User: Here are a nanobody and its target, immunity protein 8 of a bacterial polymorphic toxin system, or possibly one domain of it.

Target: MNAEIKRLHSPDIHDLELYQPEVPEKFGFLLQVMVGPEGVDGEESFDIEVCTPKWLEETYGMNEVVIGRHHLIVREYNYQKIADTIQDFLRECTGESWIEVAEKVSRLGKWEFEDYID

Starting nanobody: QVQLVESGGGLVQAGGSLRLSCAASGRTDIIYATAWFRQAPGKEREFVAAVRWNGGTEYADSVKGRFTISRDNAKNTVFLQMNSLKPEDTAVYYCAALTDPRSVRTAENYDYWGQGTQVTVSS

Predicted complex (target, then binder):
Amino acid sequence: MNAEIKRLHSPDIHDLELYQPEVPEKFGFLLQVMVGPEGVDGEESFDIEVCTPKWLEETYGMNEVVIGRHHLIVREYNYQKIADTIQDFLRECTGESWIEVAEKVSRLGKWEFEDYID
Amino acid sequence: QVQLVESGGGLVQAGGSLRLSCAASGRTDIIYATAWFRQAPGKEREFVAAVRWNGGTEYADSVKGRFTISRDNAKNTVFLQMNSLKPEDTAVYYCAALTDPRSVRTAENYDYWGQGTQVTVSS
Repeated sequence: MNAEIKRLHSPDIHDLELYQPEVPEKFGFLLQVMVGPEGVDGEESFDIEVCTPKWLEETYGMNEVVIGRHHLIVREYNYQKIADTIQDFLRECTGESWIEVAEKVSRLGKWEFEDYID
Repeated sequence: QVQLVESGGGLVQAGGSLRLSCAASGRTDIIYATAWFRQAPGKEREFVAAVRWNGGTEYADSVKGRFTISRDNAKNTVFLQMNSLKPEDTAVYYCAALTDPRSVRTAENYDYWGQGTQVTVSS
């Protein structure tokens, strides 16, 4: 079973392909990567904070320690580079079940079932 | 390669209770969700309840508050506790297994089915 990007969505950005940050080196937004099994309609959300080093510096204070899970850190906004990076990561997210695949994808983006206990 | 076996069906009077069991065997590690569907004579198969691998549950409106789905992971068994039974609950109840994140309410998405167990609710 292989992972497939079903769509990229952001509640903060109307059109990700046309987005131009006001300050090219300072932005941060939520990216929802909808991922499902290749060739199947099903999908689940894996959430990524796409941000720049300047945005991190201004968002977090000197005394804050940030656990950097589920961050995609970029020097500038480039939709195709972001999409290609996510696609390359997903290429290695394989398994015999959706749960196994989704656990691997969750290393990149916060899965809505992350930290679920039976 | 998933096998499902239902049990616990029978005859019960209106207002009574039954507990159905669905035992899974084989490749149980691939199960995303287990559901109960039911089919009365001359009617289409309808969704009753589902439990996802993470414990999340869904219910048809007609059974909410009366039926409870649960799972025992140690035994690979899913249960349907049916309380306050009505004559309109009379049907063959089927257990089914879904292996991907498609809708749990859609019978056509389920790849594995049990043989069914009869539930009859008398007036």

How does this design sit on the target?

Model: All three binding loops take part. In CDR1, Arg27 forms a salt bridge with the target's Glu96, and Ile30 rests on Ser97. The binder's Tyr32 lies against the target's Glu44 and Trp98 and hydrogen-bonds to that glutamate.

In CDR2, Trp53 covers the target's Ile99, Trp111 and Phe113, while Asn54 meets Phe113 and Tyr116, with a backbone hydrogen bond to the latter. In CDR3, Pro101 nestles among the target's Pro37, Gly42, Glu44 and Trp98, and its neighbours Asp100 and Arg102 touch Val40. Framework Asn73 hydrogen-bonds to the target's Asp118.

Numbering is sequential along each chain and follows no antibody scheme. All structures and binding outcomes here are computed, not measured.

User: Take this design as the baseline, to be replaced whenever a trial improves on it. Can the Asn54Ser variant out-bind it?

Model: No, it is predicted to fall far short. Asn54 lies against the target's Phe113 and Tyr116, whereas the serine variant cannot be placed reliably on the target. The shorter side chain may support CDR2 less well against those rings, but that is an inference from the old contacts alone.

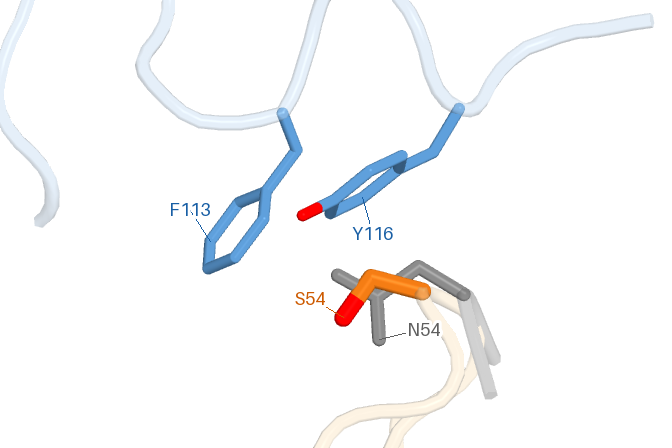
Asn54Ser beside the target's Phe113 and Tyr116, with the old side chain gray, the new one orange and target residues blue. Dashes in these pictures mark polar contacts in a single prediction; some don't hold up in repeat predictions, and the text doesn't count them.

User: Where does Gly56Asn belong: stronger binder, weaker binder or no change?

Model: No change, by prediction. Neither glycine nor asparagine keeps a steady contact with the target from this CDR2 position, so the added amide seems to have no partner. The baseline keeps Gly56.

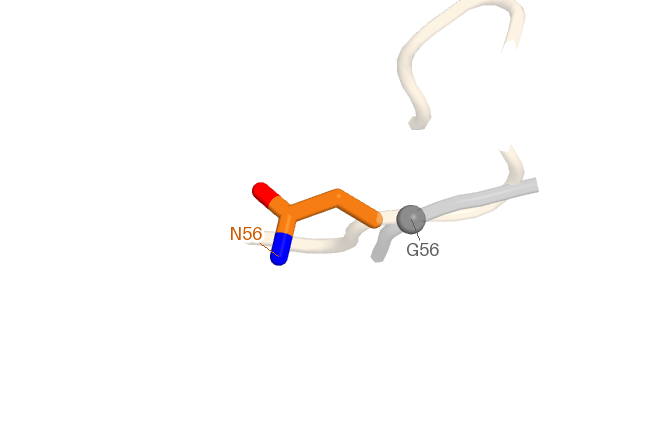
Gly56Asn, with no target residue near enough to be drawn.

User: Is the Trp53Phe version a better binder than the baseline?

Model: Yes, it is predicted to be the better binder. Phenylalanine meets the same target residues as tryptophan: Ile99, Trp111 and Phe113. The partners alone do not explain the gain, though the smaller ring may fit this hydrophobic patch more comfortably. Phe53 enters the baseline.

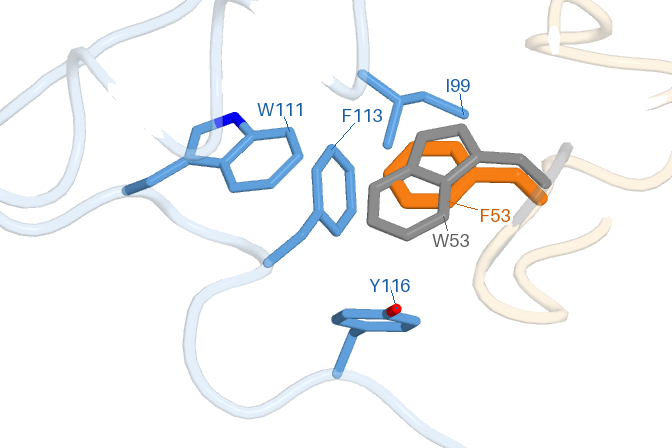
Trp53Phe with the target's Ile99, Trp111, Phe113 and Tyr116.

User: Is Tyr32Phe likely to make the binder stickier toward the target?

Model: No, it is expected to be far less sticky. The CDR1 ring still lies against the target's Glu44 and Trp98, but removing the hydroxyl removes the hydrogen bond to Glu44. That probably leaves the carboxylate beside a nonpolar ring with less to satisfy it. Tyr32 stays.

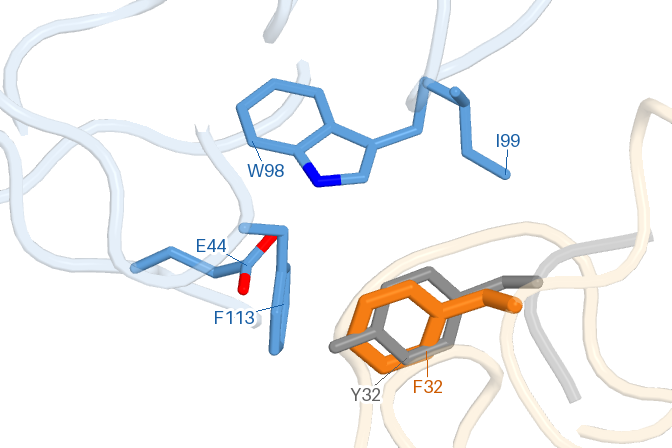
Tyr32Phe with the target's Glu44, Trp98, Ile99 and Phe113.

User: Does Asp100Phe/Arg102Met represent an improvement in binding?

Model: Yes, a predicted improvement. Both old CDR3 residues touch only Val40 on the target. Phe100 keeps that contact and adds Met1 and Pro37, while Met102 rests on the target's Asp41. Between them, the binder's Pro101 gains a backbone-to-backbone hydrogen bond with the target's Glu43.

An aromatic ring plausibly suits the nonpolar side chains around position 100 better than a carboxylate does, but this trial cannot divide the credit between the substitutions. Both are carried forward.

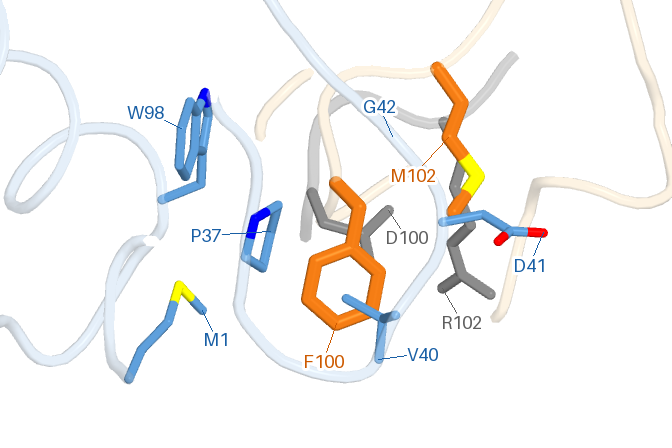
Asp100Phe/Arg102Met with the target's Met1, Pro37, Val40, Asp41, Gly42 and Trp98.

User: If the baseline acquires Met102Val, which way does binding move?

Model: Downward, in the prediction. Valine still touches the target's Asp41, but the binder's Pro101 loses its packing against Glu43. A short, beta-branched residue may shift the loop where flexible methionine lets it settle. Met102 remains.

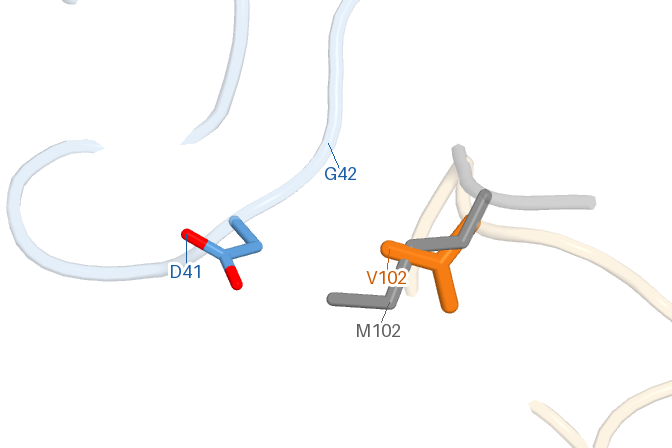
Met102Val beside the target's Asp41 and Gly42.

User: Can the Thr99Glu variant out-bind the baseline?

Model: Yes, it is predicted to. Threonine at this CDR3 position only grazes the target's Trp98, and glutamate only brushes Trp98 and Met1. Such faint contacts do not explain the gain. Glu99 joins the baseline.

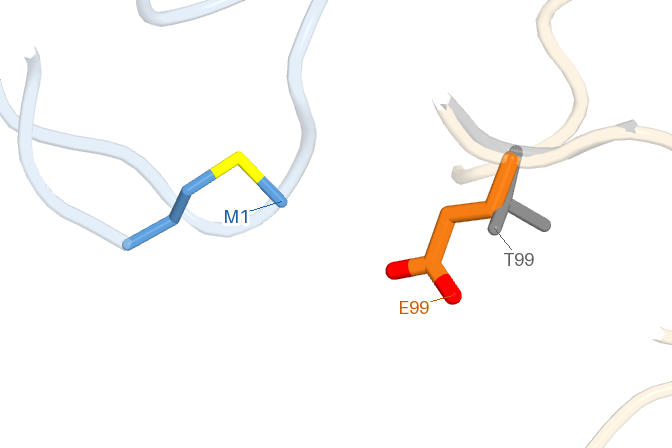
Thr99Glu near the target's Met1.

User: How would you sort Pro101Leu: stronger, weaker or unchanged?

Model: Much weaker, as modelled. Pro101 fits among the target's Pro37, Gly42, Glu43, Glu44 and Trp98, with its backbone bonded to that of Glu43. With leucine, no dependable bound arrangement emerges. Proline's compact ring probably both fills this site and restrains CDR3, so leucine could fail on either count. Pro101 is kept.

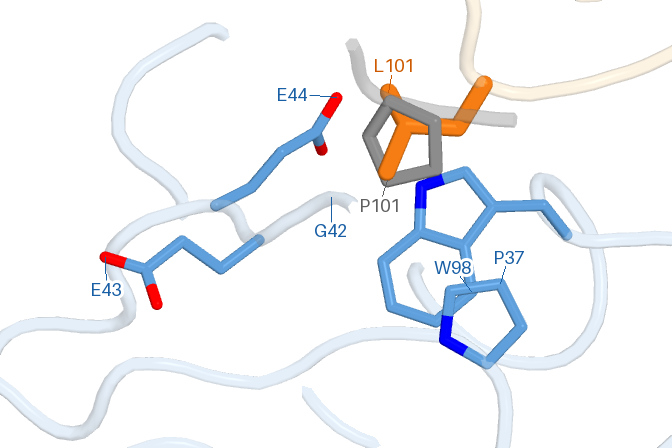
Pro101Leu among the target's Pro37, Gly42, Glu43, Glu44 and Trp98.

User: With CDR3 now altered, does Tyr32Phe give a better binder than the baseline?

Model: No, the prediction is a poorer binder. Again the ring keeps its place on the target's Glu44 and Trp98 while the hydrogen bond to Glu44 disappears. The loss is plain, though smaller than before, and seeing it in both backgrounds suggests that the hydroxyl itself matters. The baseline retains tyrosine.

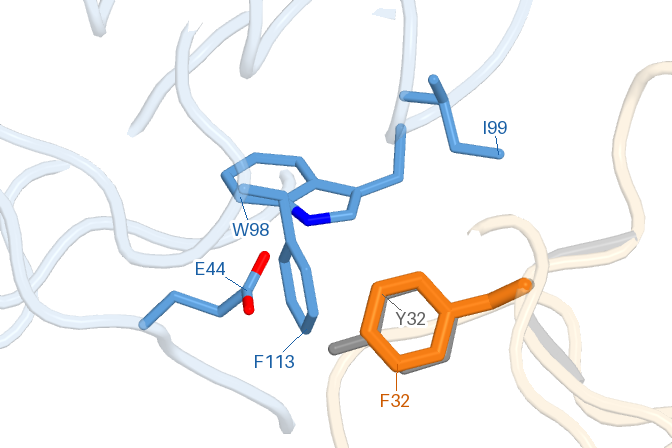
Tyr32Phe beside the target's Glu44, Trp98, Ile99 and Phe113.

User: Is Pro101Ile likely to make the binder stickier?

Model: No, it is predicted to be far less sticky. Proline's close fit between the target's Pro37, Trp98 and the Gly42 to Glu44 stretch gives way to a complex too uncertain to interpret. Isoleucine is hydrophobic, like leucine, so nonpolar character alone appears insufficient here. The substitution is dropped.

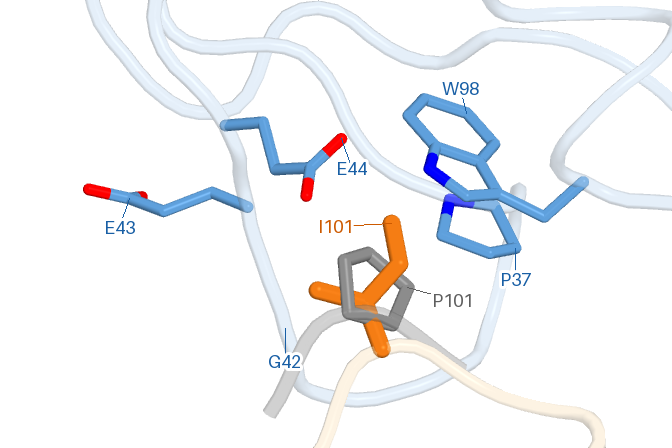
Pro101Ile among the target's Pro37, Gly42, Glu43, Glu44 and Trp98.

User: Does Asp29Asn/Phe53Tyr improve binding?

Model: No, it is a large predicted regression. In CDR1, Asp29 sits near the target's similarly charged Glu96, whereas neutral Asn29 just skims Glu96, Ser97 and Ile99. The baseline's Phe53 by now also reaches the target's Tyr116. Tyr53 loses that contact while keeping Ile99, Trp111 and Phe113.

Framework Arg71 gains a salt bridge with the target's Asp118, but neither this nor the removed charge rescues the variant. A hydroxyl may be unwelcome in the hydrophobic patch, although the substitutions' effects cannot be separated. Neither is kept.

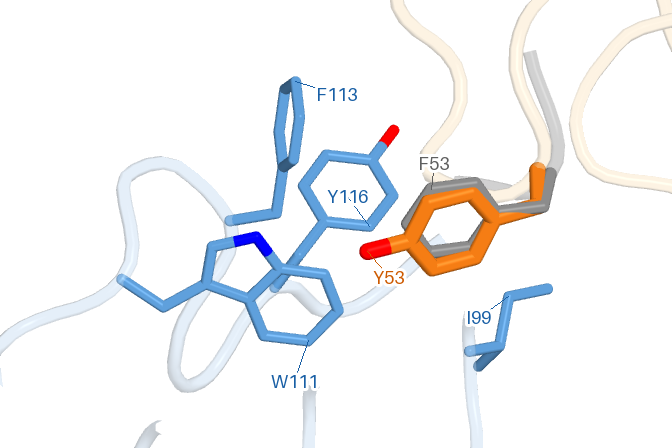
Phe53Tyr with the target's Ile99, Trp111, Phe113 and Tyr116.

User: Suppose the baseline takes on Phe100Tyr. Where does binding go?

Model: Probably nowhere, as predicted binding stays about level. Either ring lies against the target's Met1, Pro37 and Val40. This CDR3 site seems to tolerate a hydroxyl without gaining from it, and Phe100 stays.

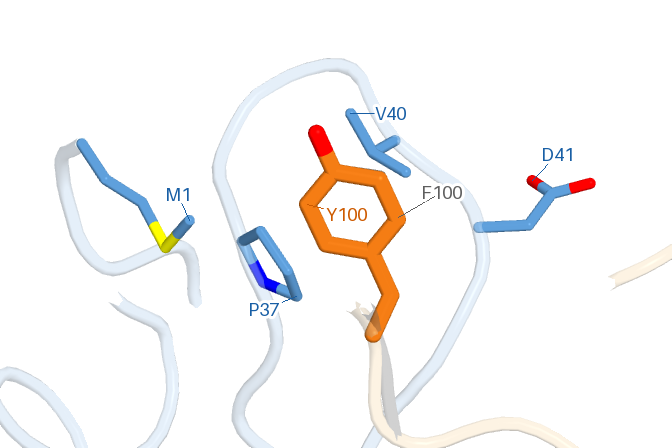
Phe100Tyr with the target's Met1, Pro37, Val40 and Asp41.

User: Can Phe53Val out-bind the baseline?

Model: No, it falls far short in the prediction. Phenylalanine spans the target's Ile99, Trp111, Phe113 and Tyr116, but valine reaches only Ile99, apparently being too short to meet the aromatic residues. Over in CDR1, Arg27 also loses its salt bridge to the target's Glu96 and its hydrogen bond to that residue's backbone. Phe53 remains.

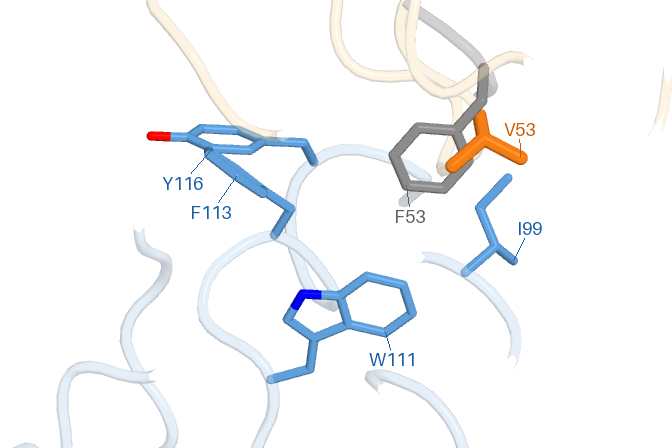
Phe53Val with the target's Ile99, Trp111, Phe113 and Tyr116.

User: Is Tyr32Gln/Phe53His a stronger binder, a weaker one or no different?

Model: A far weaker one, by prediction. In the baseline, Tyr32 engages the target's Glu44 and Trp98, and Phe53 covers the patch around Trp111. The variant has no trustworthy placement, so its contacts are unknown. Glutamine can hydrogen-bond but lacks a ring, and histidine is smaller and more polar than phenylalanine. Either or both could be responsible, and neither is adopted.

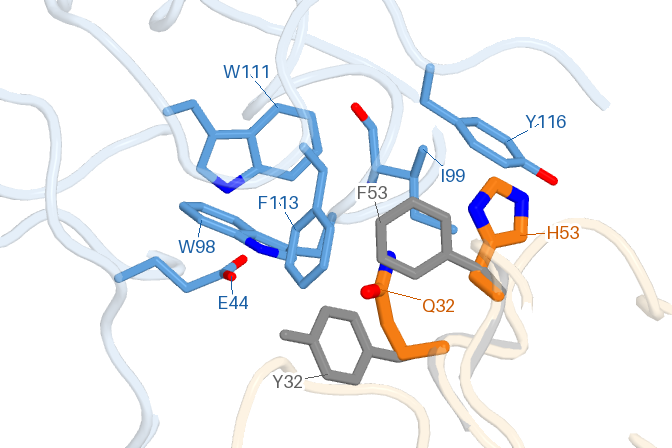
Tyr32Gln/Phe53His laid onto the earlier design's pose, with the target's Glu44, Trp98, Ile99, Trp111, Phe113 and Tyr116.

User: Is the Pro101Phe version a better binder than the baseline?

Model: No, it is modelled as much poorer. Proline tucks against the target's Trp98 and its neighbours and bonds to the Glu43 backbone, while the phenylalanine variant finds no convincing position. As with leucine and isoleucine, extra bulk or a freer backbone may be the cause. Proline stays.

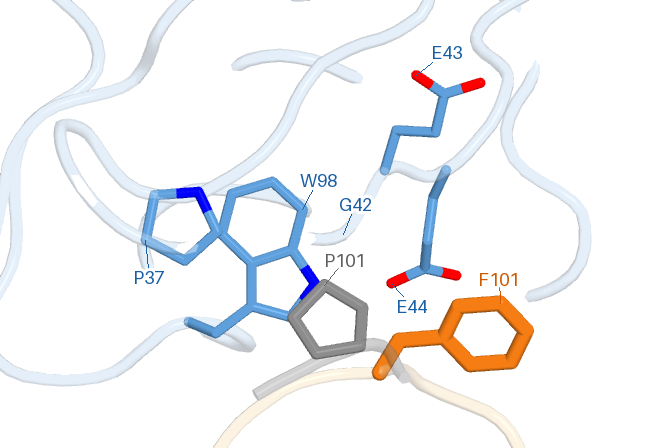
Pro101Phe among the target's Pro37, Gly42, Glu43, Glu44 and Trp98.

User: Does Asp29Lys/Phe53Trp represent an improvement?

Model: No, predicted binding regresses sharply. Lys29 removes the like-charge pairing with the target's Glu96, but forms no salt bridge and merely brushes Ser97. Trp53 keeps the target's Ile99, Trp111 and Phe113 but misses Tyr116, and the binder's Arg27 loses its salt bridge and hydrogen bond to Glu96.

The earlier advantage of phenylalanine over tryptophan suggests that position 53 contributes, while the lysine's share is unknown. The baseline is unchanged.

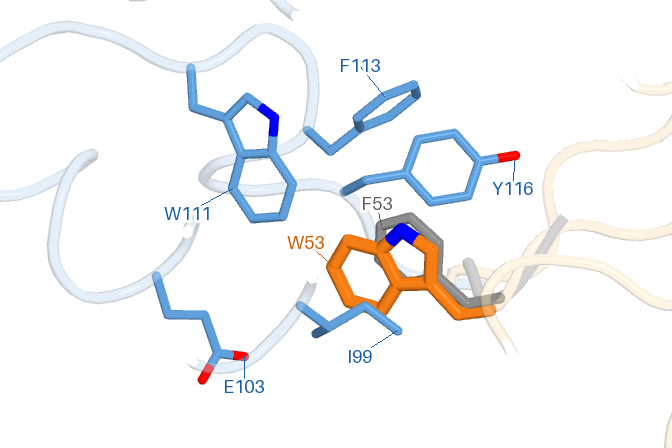
Phe53Trp with the target's Ile99, Glu103, Trp111, Phe113 and Tyr116.

User: Which design is best overall?

Model: The one carrying Trp53Phe/Thr99Glu/Asp100Phe/Arg102Met. It is predicted to bind far better than the start, with a confidently modelled interface.

Final nanobody: QVQLVESGGGLVQAGGSLRLSCAASGRTDIIYATAWFRQAPGKEREFVAAVRFNGGTEYADSVKGRFTISRDNAKNTVFLQMNSLKPEDTAVYYCAALEFPMSVRTAENYDYWGQGTQVTVSS

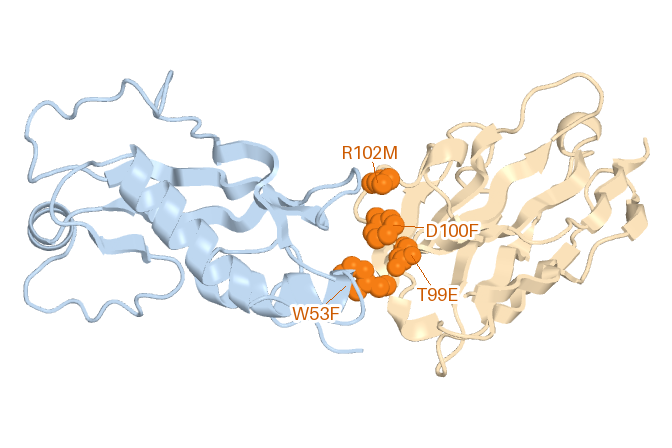
The whole final complex, with the target pale blue, the binder pale orange and side chains that differ from the start as orange spheres.

User: What does this target want from a binder?

Model: The predictions favor closely fitted rings supported by hydrogen bonds. At binder position 32 they favor tyrosine, with its ring on the target's Trp98 and its hydroxyl bonded to Glu44. At 53 they favor phenylalanine against the target's Ile99, Trp111, Phe113 and Tyr116, with the binder's Asn54 retained alongside. At 101 they favor proline, fitted against the target's Gly42 to Glu44 stretch.

Around that proline, phenylalanine and tyrosine serve about equally at 100, covering the target's Met1, Pro37 and Val40. Methionine is preferred to valine at 102, and glutamate to threonine at 99, the latter for unclear reasons. The final binder also has salt bridges from Arg27 and Lys75 to the target's Glu96 and Asp118, respectively, though no trial tests them directly.

The predictions argue against removing the hydroxyl at 32, putting valine or tryptophan at 53, shortening Asn54 to serine, or replacing Pro101 with a larger hydrophobic residue. Polar rings at 53 and replacements for Asp29 fare badly too, but appear only in paired substitutions, so the case for avoiding them is less certain.